The target is the NIF system FeS cluster assembly NifU N-terminal domain-containing protein from Katanobacteria.

Target sequence: MTDTLYKDEFLFHYKNQHNNKSLKIKSHVGKDVNSSCGDEISIELEVKDGIIKDVGYSSSGCIISTGAISILSDFIIGKNLDFVDKLNEDEYIKLLGIDLTFARRKCALVGFTALKNSLNKNEKK

Starting minibinder: NSHMTKPEKILKLLMTMARMARKQKGHIARKIAEGGSEEDIARLKQKLRDIYEFFMERIREVMAEQ

Folding the sequences together gives this model.
Amino acid sequence: MTDTLYKDEFLFHYKNQHNNKSLKIKSHVGKDVNSSCGDEISIELEVKDGIIKDVGYSSSGCIISTGAISILSDFIIGKNLDFVDKLNEDEYIKLLGIDLTFARRKCALVGFTALKNSLNKNEKK
Amino acid sequence: NSHMTKPEKILKLLMTMARMARKQKGHIARKIAEGGSEEDIARLKQKLRDIYEFFMERIREVMAEQ
């Protein structure tokens, strides 16, 4: 896989964050913070009949964390909640389609962790 | 990518744009077919416009390189 191809699609997601929004109906909410660099991501899901109908998030962080949550949020719309619950870190990193150093991997995981937190307890977290 | 020629960069940009646009057109069609709200459909259509604008600007930048 060439780095150039995934860099442009990744940068598209960083620049055009279409799911960076608030939801009217939010059945699941989650958050994660990387305190060392101040990255913070909150995510909201509208789930109906076990299917994720919509996603909203807010992000204050680096290019990697912000582009990654944009990609992740777009990917999970329409997916079964159980499928997303079983998604592991390695599968998620492969979805991003970029090679990540240890430092960049940590940034990319903030949004993934926020998503997983939204699934552990319904809505009140 | 340091080893790609200008025509190779442009071809990759066009191919990426076409793939992403085709995928997004599918999303719009499915949202319409399931009776999605006008607001949701407008957001999906705006994303399609943003795909075209982003990649066309990248192509113009590559064309302007020395």

All structures and outcomes here are computed by a structure prediction model, and none has been tested experimentally.

What happens when the binder takes M20R in its first helix and I51P in its second?

Prediction: The modelled interface deteriorates. Met20 lay against the target's Glu9 and Phe12, whereas arginine touches Phe12 and His13 and forms a salt bridge with Asp74. Pro51 still meets Phe12, as isoleucine did, but proline tends to distort helices. The binder shifts and its Lys47 loses a salt bridge to Asp74. Either mutation could be responsible.

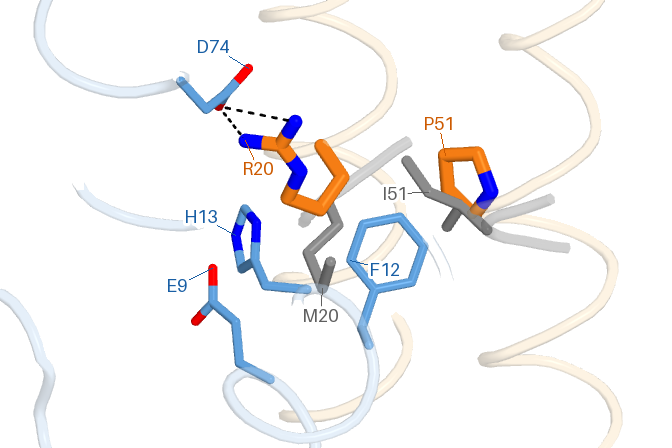
M20R and I51P beside the target's Glu9, Phe12, His13 and Asp74, with old side chains in gray, new ones in orange and target residues in blue. The close-ups each come from a single predicted structure, whose polar contacts are dashed; the text follows the consensus of the predictions, so the two can differ.

How does Q24K, in the first helix, compare with the starting design?

Prediction: The predicted effect is negative. Gln24 had no steady partner, while lysine hydrogen-bonds to the target's His18 and pairs with its Asp74. However, the binder moves, losing the salt bridge from its Lys47 to Asp74 and the hydrogen bond from its Asp50 to His18. The new lysine may be competing for partners already taken.

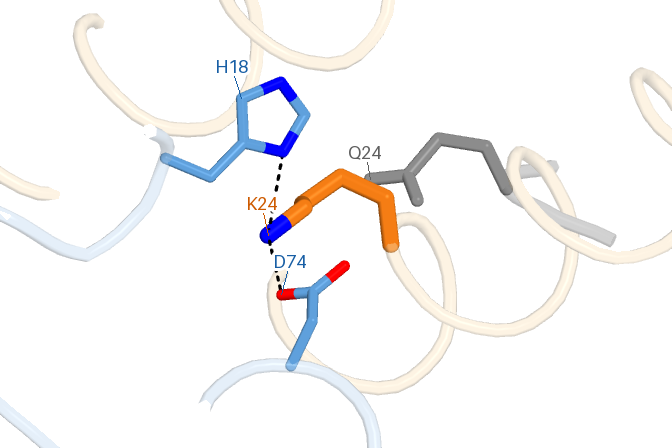
Q24K with the target's His18 and Asp74.

What does K47Q do in the second helix?

Prediction: The modelled interface improves, and this design becomes the running best. Lys47 touched the target's Phe12 and His18 and paired with Asp74. Glutamine keeps only the His18 contact, and the binder's Asp50 also lets go of His18. A neutral side chain may be easier to bury here than a positive one, though the lost contacts offer no clear explanation.

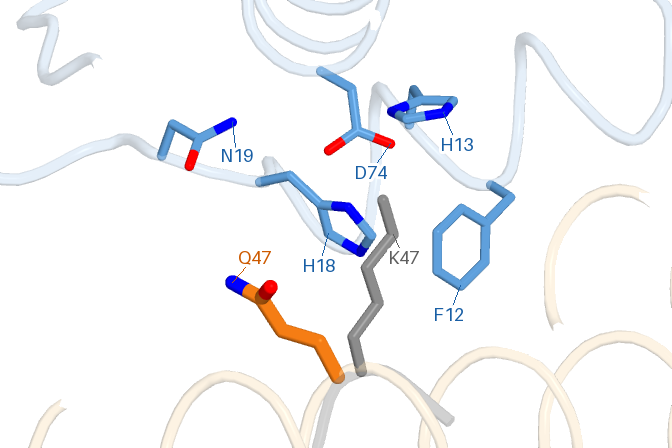
K47Q among the target's Phe12, His13, His18, Asn19 and Asp74.

With Gln47 in place, what comes of F54L and R58H in the same helix?

Prediction: This design is expected to be a much weaker binder. Phe54 spanned the target's Asp8, Leu11 and Phe12, but the smaller leucine reaches only Phe12. Arg58 formed a salt bridge with Asp8, while histidine, shorter and mostly uncharged, finds no lasting partner. Both changes loosen the hold on one target helix, and their shares cannot be separated.

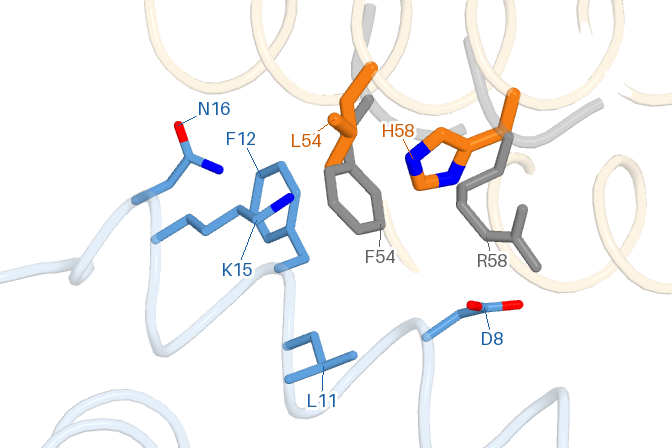
F54L and R58H facing the target's Asp8, Leu11, Phe12, Lys15 and Asn16.

How do L13T, in the first helix, and Q47M fare together?

Prediction: The pair is far inferior by the score. Leu13 rested against the target's Asp8, which threonine only grazes. Methionine preserves the contact between position 47 and the target's His18. The visible loss is thus at position 13, where threonine is also less suited to a helix, but removing the polar group at 47 could matter too.

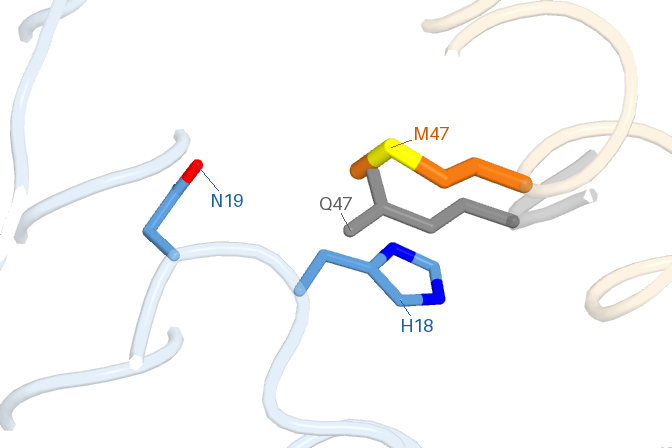
Q47M next to the target's His18 and Asn19.

What does Q24K do now that position 47 holds glutamine?

Prediction: The modelled interface deteriorates. Gln24 only brushed the target's His18 and Asp74, and lysine makes a salt bridge with Asp74. Even with no Lys47 to compete against, that bridge brings no benefit. The contacts do not show why.

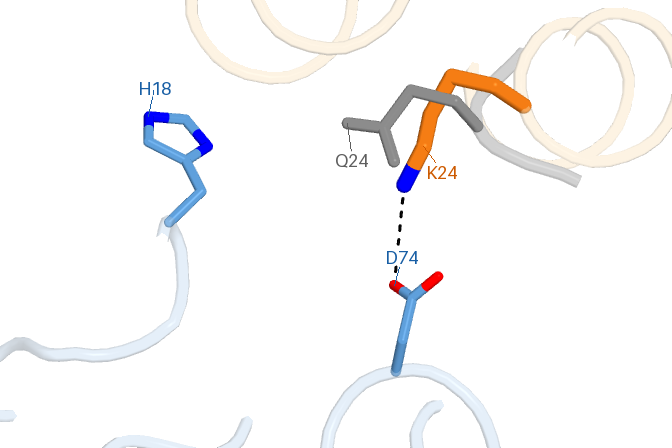
Q24K near the target's His18 and Asp74.

What is the effect of Q24T combined with R58K?

Prediction: The predicted effect is strongly negative. Threonine keeps a faint contact with the target's His18 and loses the one glutamine had with Asp74. Lys58 retains the salt bridge to the target's Asp8. Arginine can hydrogen-bond to a carboxylate more extensively than lysine, which may contribute, but such small contact changes hardly account for so large a drop.

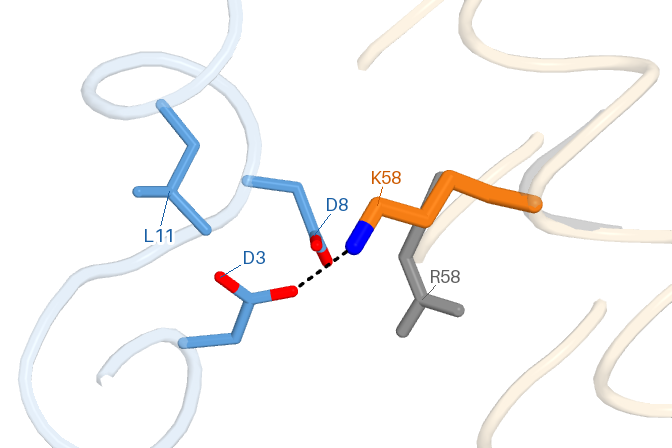
R58K with the target's Asp3, Asp8 and Leu11.

What follows from K23Q and E34D, both in the first helix?

Prediction: This design is expected to be a stronger binder, and both mutations join Gln47 in the running best. Lys23 barely reached the target's Glu9 and Asp74, whereas glutamine settles against Asp74. At position 34, a glancing contact with Lys53, on a target strand, becomes a salt bridge, perhaps because the shorter acid is better placed. The binder's Asp40 also no longer sits near the like-charged target Asp54. The credit belongs to the pair.

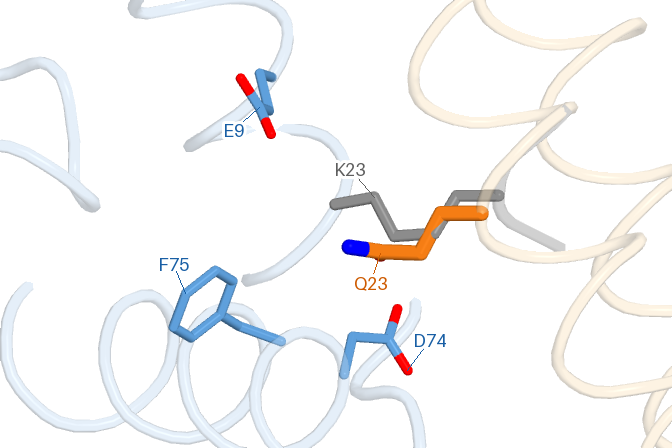
K23Q beside the target's Glu9, Asp74 and Phe75.

How does the binder respond to K12Y in its first helix and R43F in its second?

Prediction: The modelled interface deteriorates sharply. Lys12 skimmed the target's Leu5, and tyrosine merely skims Lys7 and Asp8 instead. Arg43 lay against Lys21 in a target loop despite their shared positive charge. Phenylalanine removes that repulsion but also the contact, so neither new ring finds a surface to settle on.

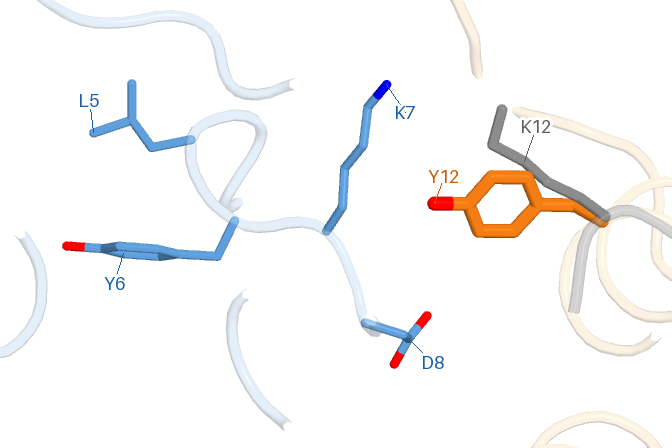
K12Y near the target's Leu5, Tyr6, Lys7 and Asp8.

What does Q47E do by itself?

Prediction: The score is essentially unchanged, and the running best keeps glutamine. Glutamate has nearly the same shape and rests on the target's His18 in the same way, so this spot appears to tolerate a negative charge.

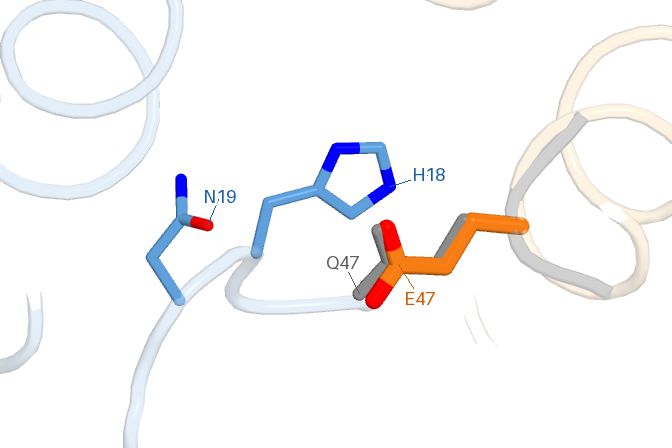
Q47E alongside the target's His18 and Asn19.

What about R19N, in the first helix, with F54Y?

Prediction: The result is inferior by the score. Arg19 formed a salt bridge with the target's Glu9, and the short, neutral asparagine has no steady contact. Tyr54 stays on the target's Asp8 and Phe12 and adds a hydrogen bond to Asp8, but loses Leu11. That new bond does not appear to offset the combined losses.

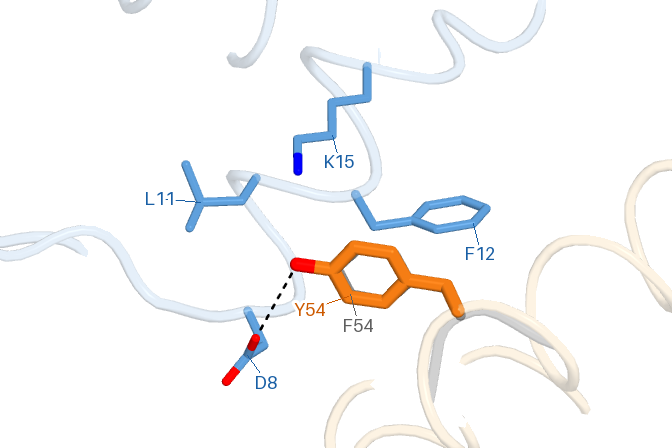
F54Y against the target's Asp8, Leu11, Phe12 and Lys15.

How does L13M fare when paired with R43F?

Prediction: A much weaker binder is expected. Methionine scarcely touches the target's Asp8, where leucine sat firmly, and Phe43 again gives up arginine's contact with the target's Lys21. Both designs containing R43F fall a long way, which casts suspicion on it, but so do both that replace Leu13.

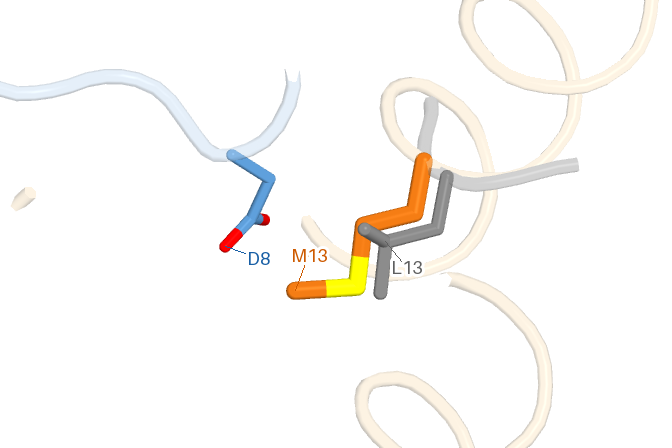
L13M and the target's Asp8.

What happens with R19K plus D50V, in the second helix?

Prediction: The predicted effect is about neutral, so neither mutation is kept. Lysine maintains the salt bridge to the target's Glu9, suggesting that either positive side chain can serve at position 19. Valine touches the target's Phe12, as aspartate did, and adds Asn16 without a net gain.

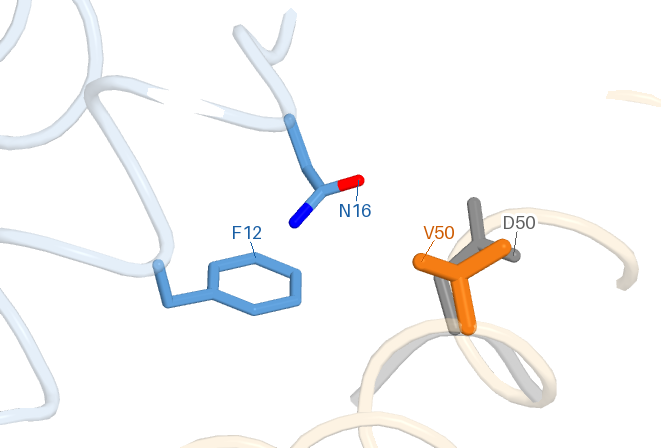
D50V beside the target's Phe12 and Asn16.

What comes of I51F and F54L, a turn apart in the second helix?

Prediction: The design is far inferior by the score. Ile51 sat against the target's Phe12 and His18, and Phe54 covered Asp8, Leu11 and Phe12. The mutant cannot be placed reliably on the target, so its contacts are unknown. Moving the bulky ring from 54 to 51 plausibly spoils the fit around Phe12.

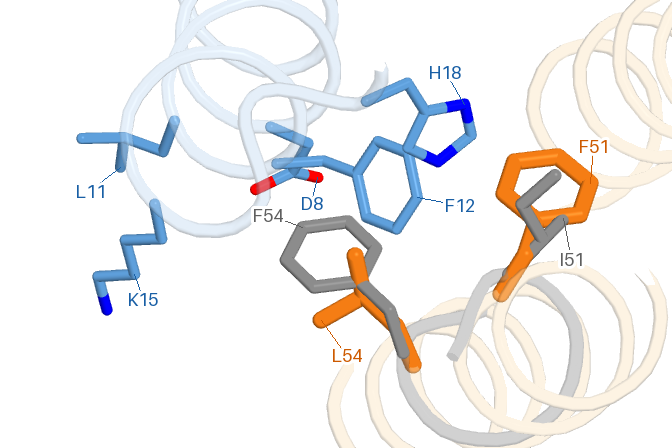
I51F and F54L with the target's Asp8, Leu11, Phe12, Lys15 and His18.

What do Q24K and Q47E do when made together?

Prediction: The modelled interface improves, and both enter the running best. Lys24 turns glutamine's faint contacts into a salt bridge with the target's Asp74. Glu47 stays on the target's His18, though it now lies near the like-charged Asp74.

Q47E alone made no difference, and Q24K alone was unfavorable on earlier designs. One reading is that the lysine offsets the two acids while the glutamate helps accommodate its charge. However, Q24K was never tried alone after Gln23 and Asp34 arrived, so those residues could also explain its changed effect.

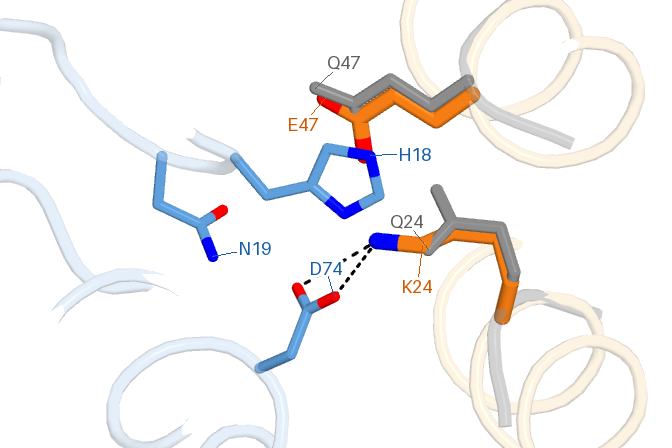
Q24K and Q47E around the target's His18, Asn19 and Asp74.

How do N1H, at the binder's N-terminus, and D50W affect the complex?

Prediction: The predicted effect is heavily negative. Asn1 had no stable contact, while Asp50 lay on the target's Phe12. The model finds no dependable binding position for the mutant. Tryptophan is the likelier cause, since it may overcrowd a spot that accepted aspartate and valine, although it was not tested alone.

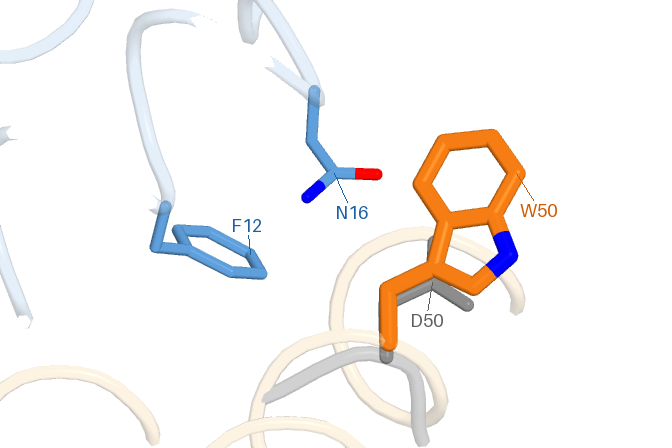
D50W with the target's Phe12 and Asn16.

What is the outcome of M4K, in the N-terminal loop, with R43E?

Prediction: This design is expected to be a weaker binder. Position 4 makes no steady contact with either side chain. Glu43 might seem a natural partner for the target's Lys21, yet it loses the contact arginine had. The binder's His27 also loses its packing and backbone hydrogen bond with the target's Asp74. An opposite charge seems of little use if it does not reach its partner.

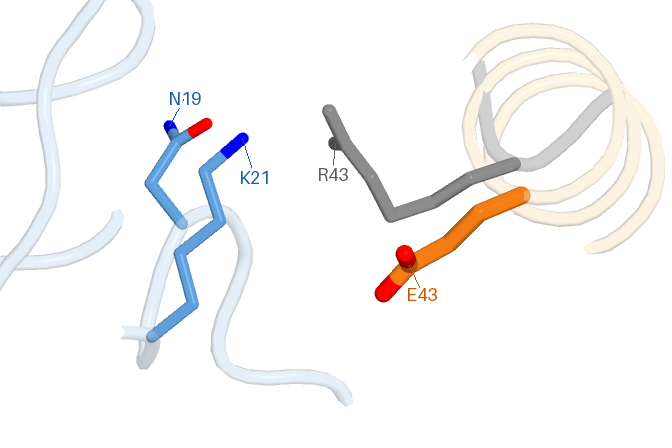
R43E near the target's Asn19 and Lys21.

What do K9N and Q23M change in the first helix?

Prediction: The score stays about level, and neither is carried forward. Position 9 has no regular target contact before or after. Met23 keeps glutamine's contact with the target's Asp74 and extends to Phe75, but the added hydrophobic contact brings no evident advantage.

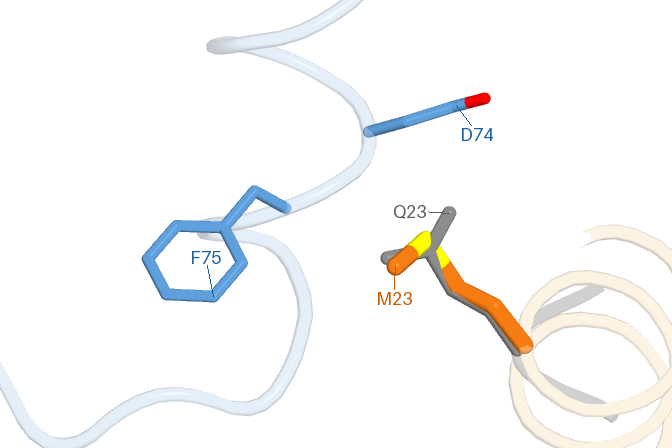
Q23M against the target's Asp74 and Phe75.

The best design overall carries K23Q, Q24K, E34D and K47E, the last by way of glutamine. It is far superior to the start by the score, and its interface is predicted with confidence.

Final sequence: NSHMTKPEKILKLLMTMARMARQKKGHIARKIADGGSEEDIARLKQELRDIYEFFMERIREVMAEQ

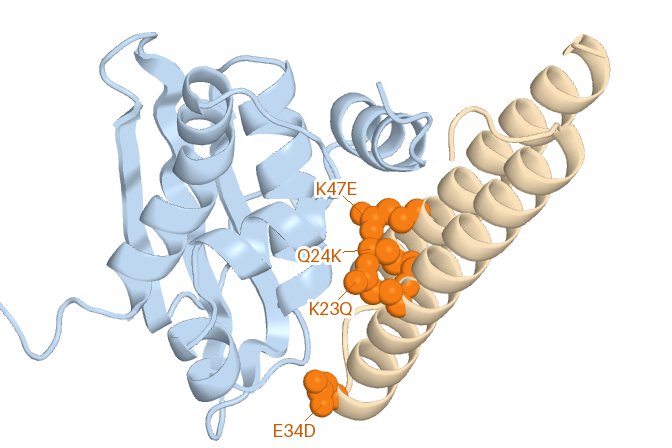
The final complex, with the target in pale blue, the binder in pale orange and side chains that differ from the start as orange spheres.

The predictions favor a binder that surrounds the target's Phe12 with well-fitted side chains: Met20, Ile51, Phe54 and a small residue at 50. On the same target helix, they favor Leu13 against Leu5 and Asp8, Phe55 against Asp8, Arg58 paired with Asp8, and a positive residue at 19 for Glu9.

Around the target's Asp74, the preferred arrangement is a neutral residue at 23, His27 bonding to the backbone, and Lys24 accompanied by Glu47, which rests on the target's His18. Further along, the binder's Lys31 and Asp34 complement the target's Asp54 and Lys53. Arg43 is best left against the target's Lys21, despite their like charges.

The predictions disfavor designs with proline in the second helix, large rings at 43, 50 or 51, or replacements for Leu13, Phe54 or Arg58, though all of this evidence comes from paired mutations. They also caution against adding a salt bridge without regard to its neighbors, since the same Lys24 bridge to Asp74 appears in both inferior designs and the best one.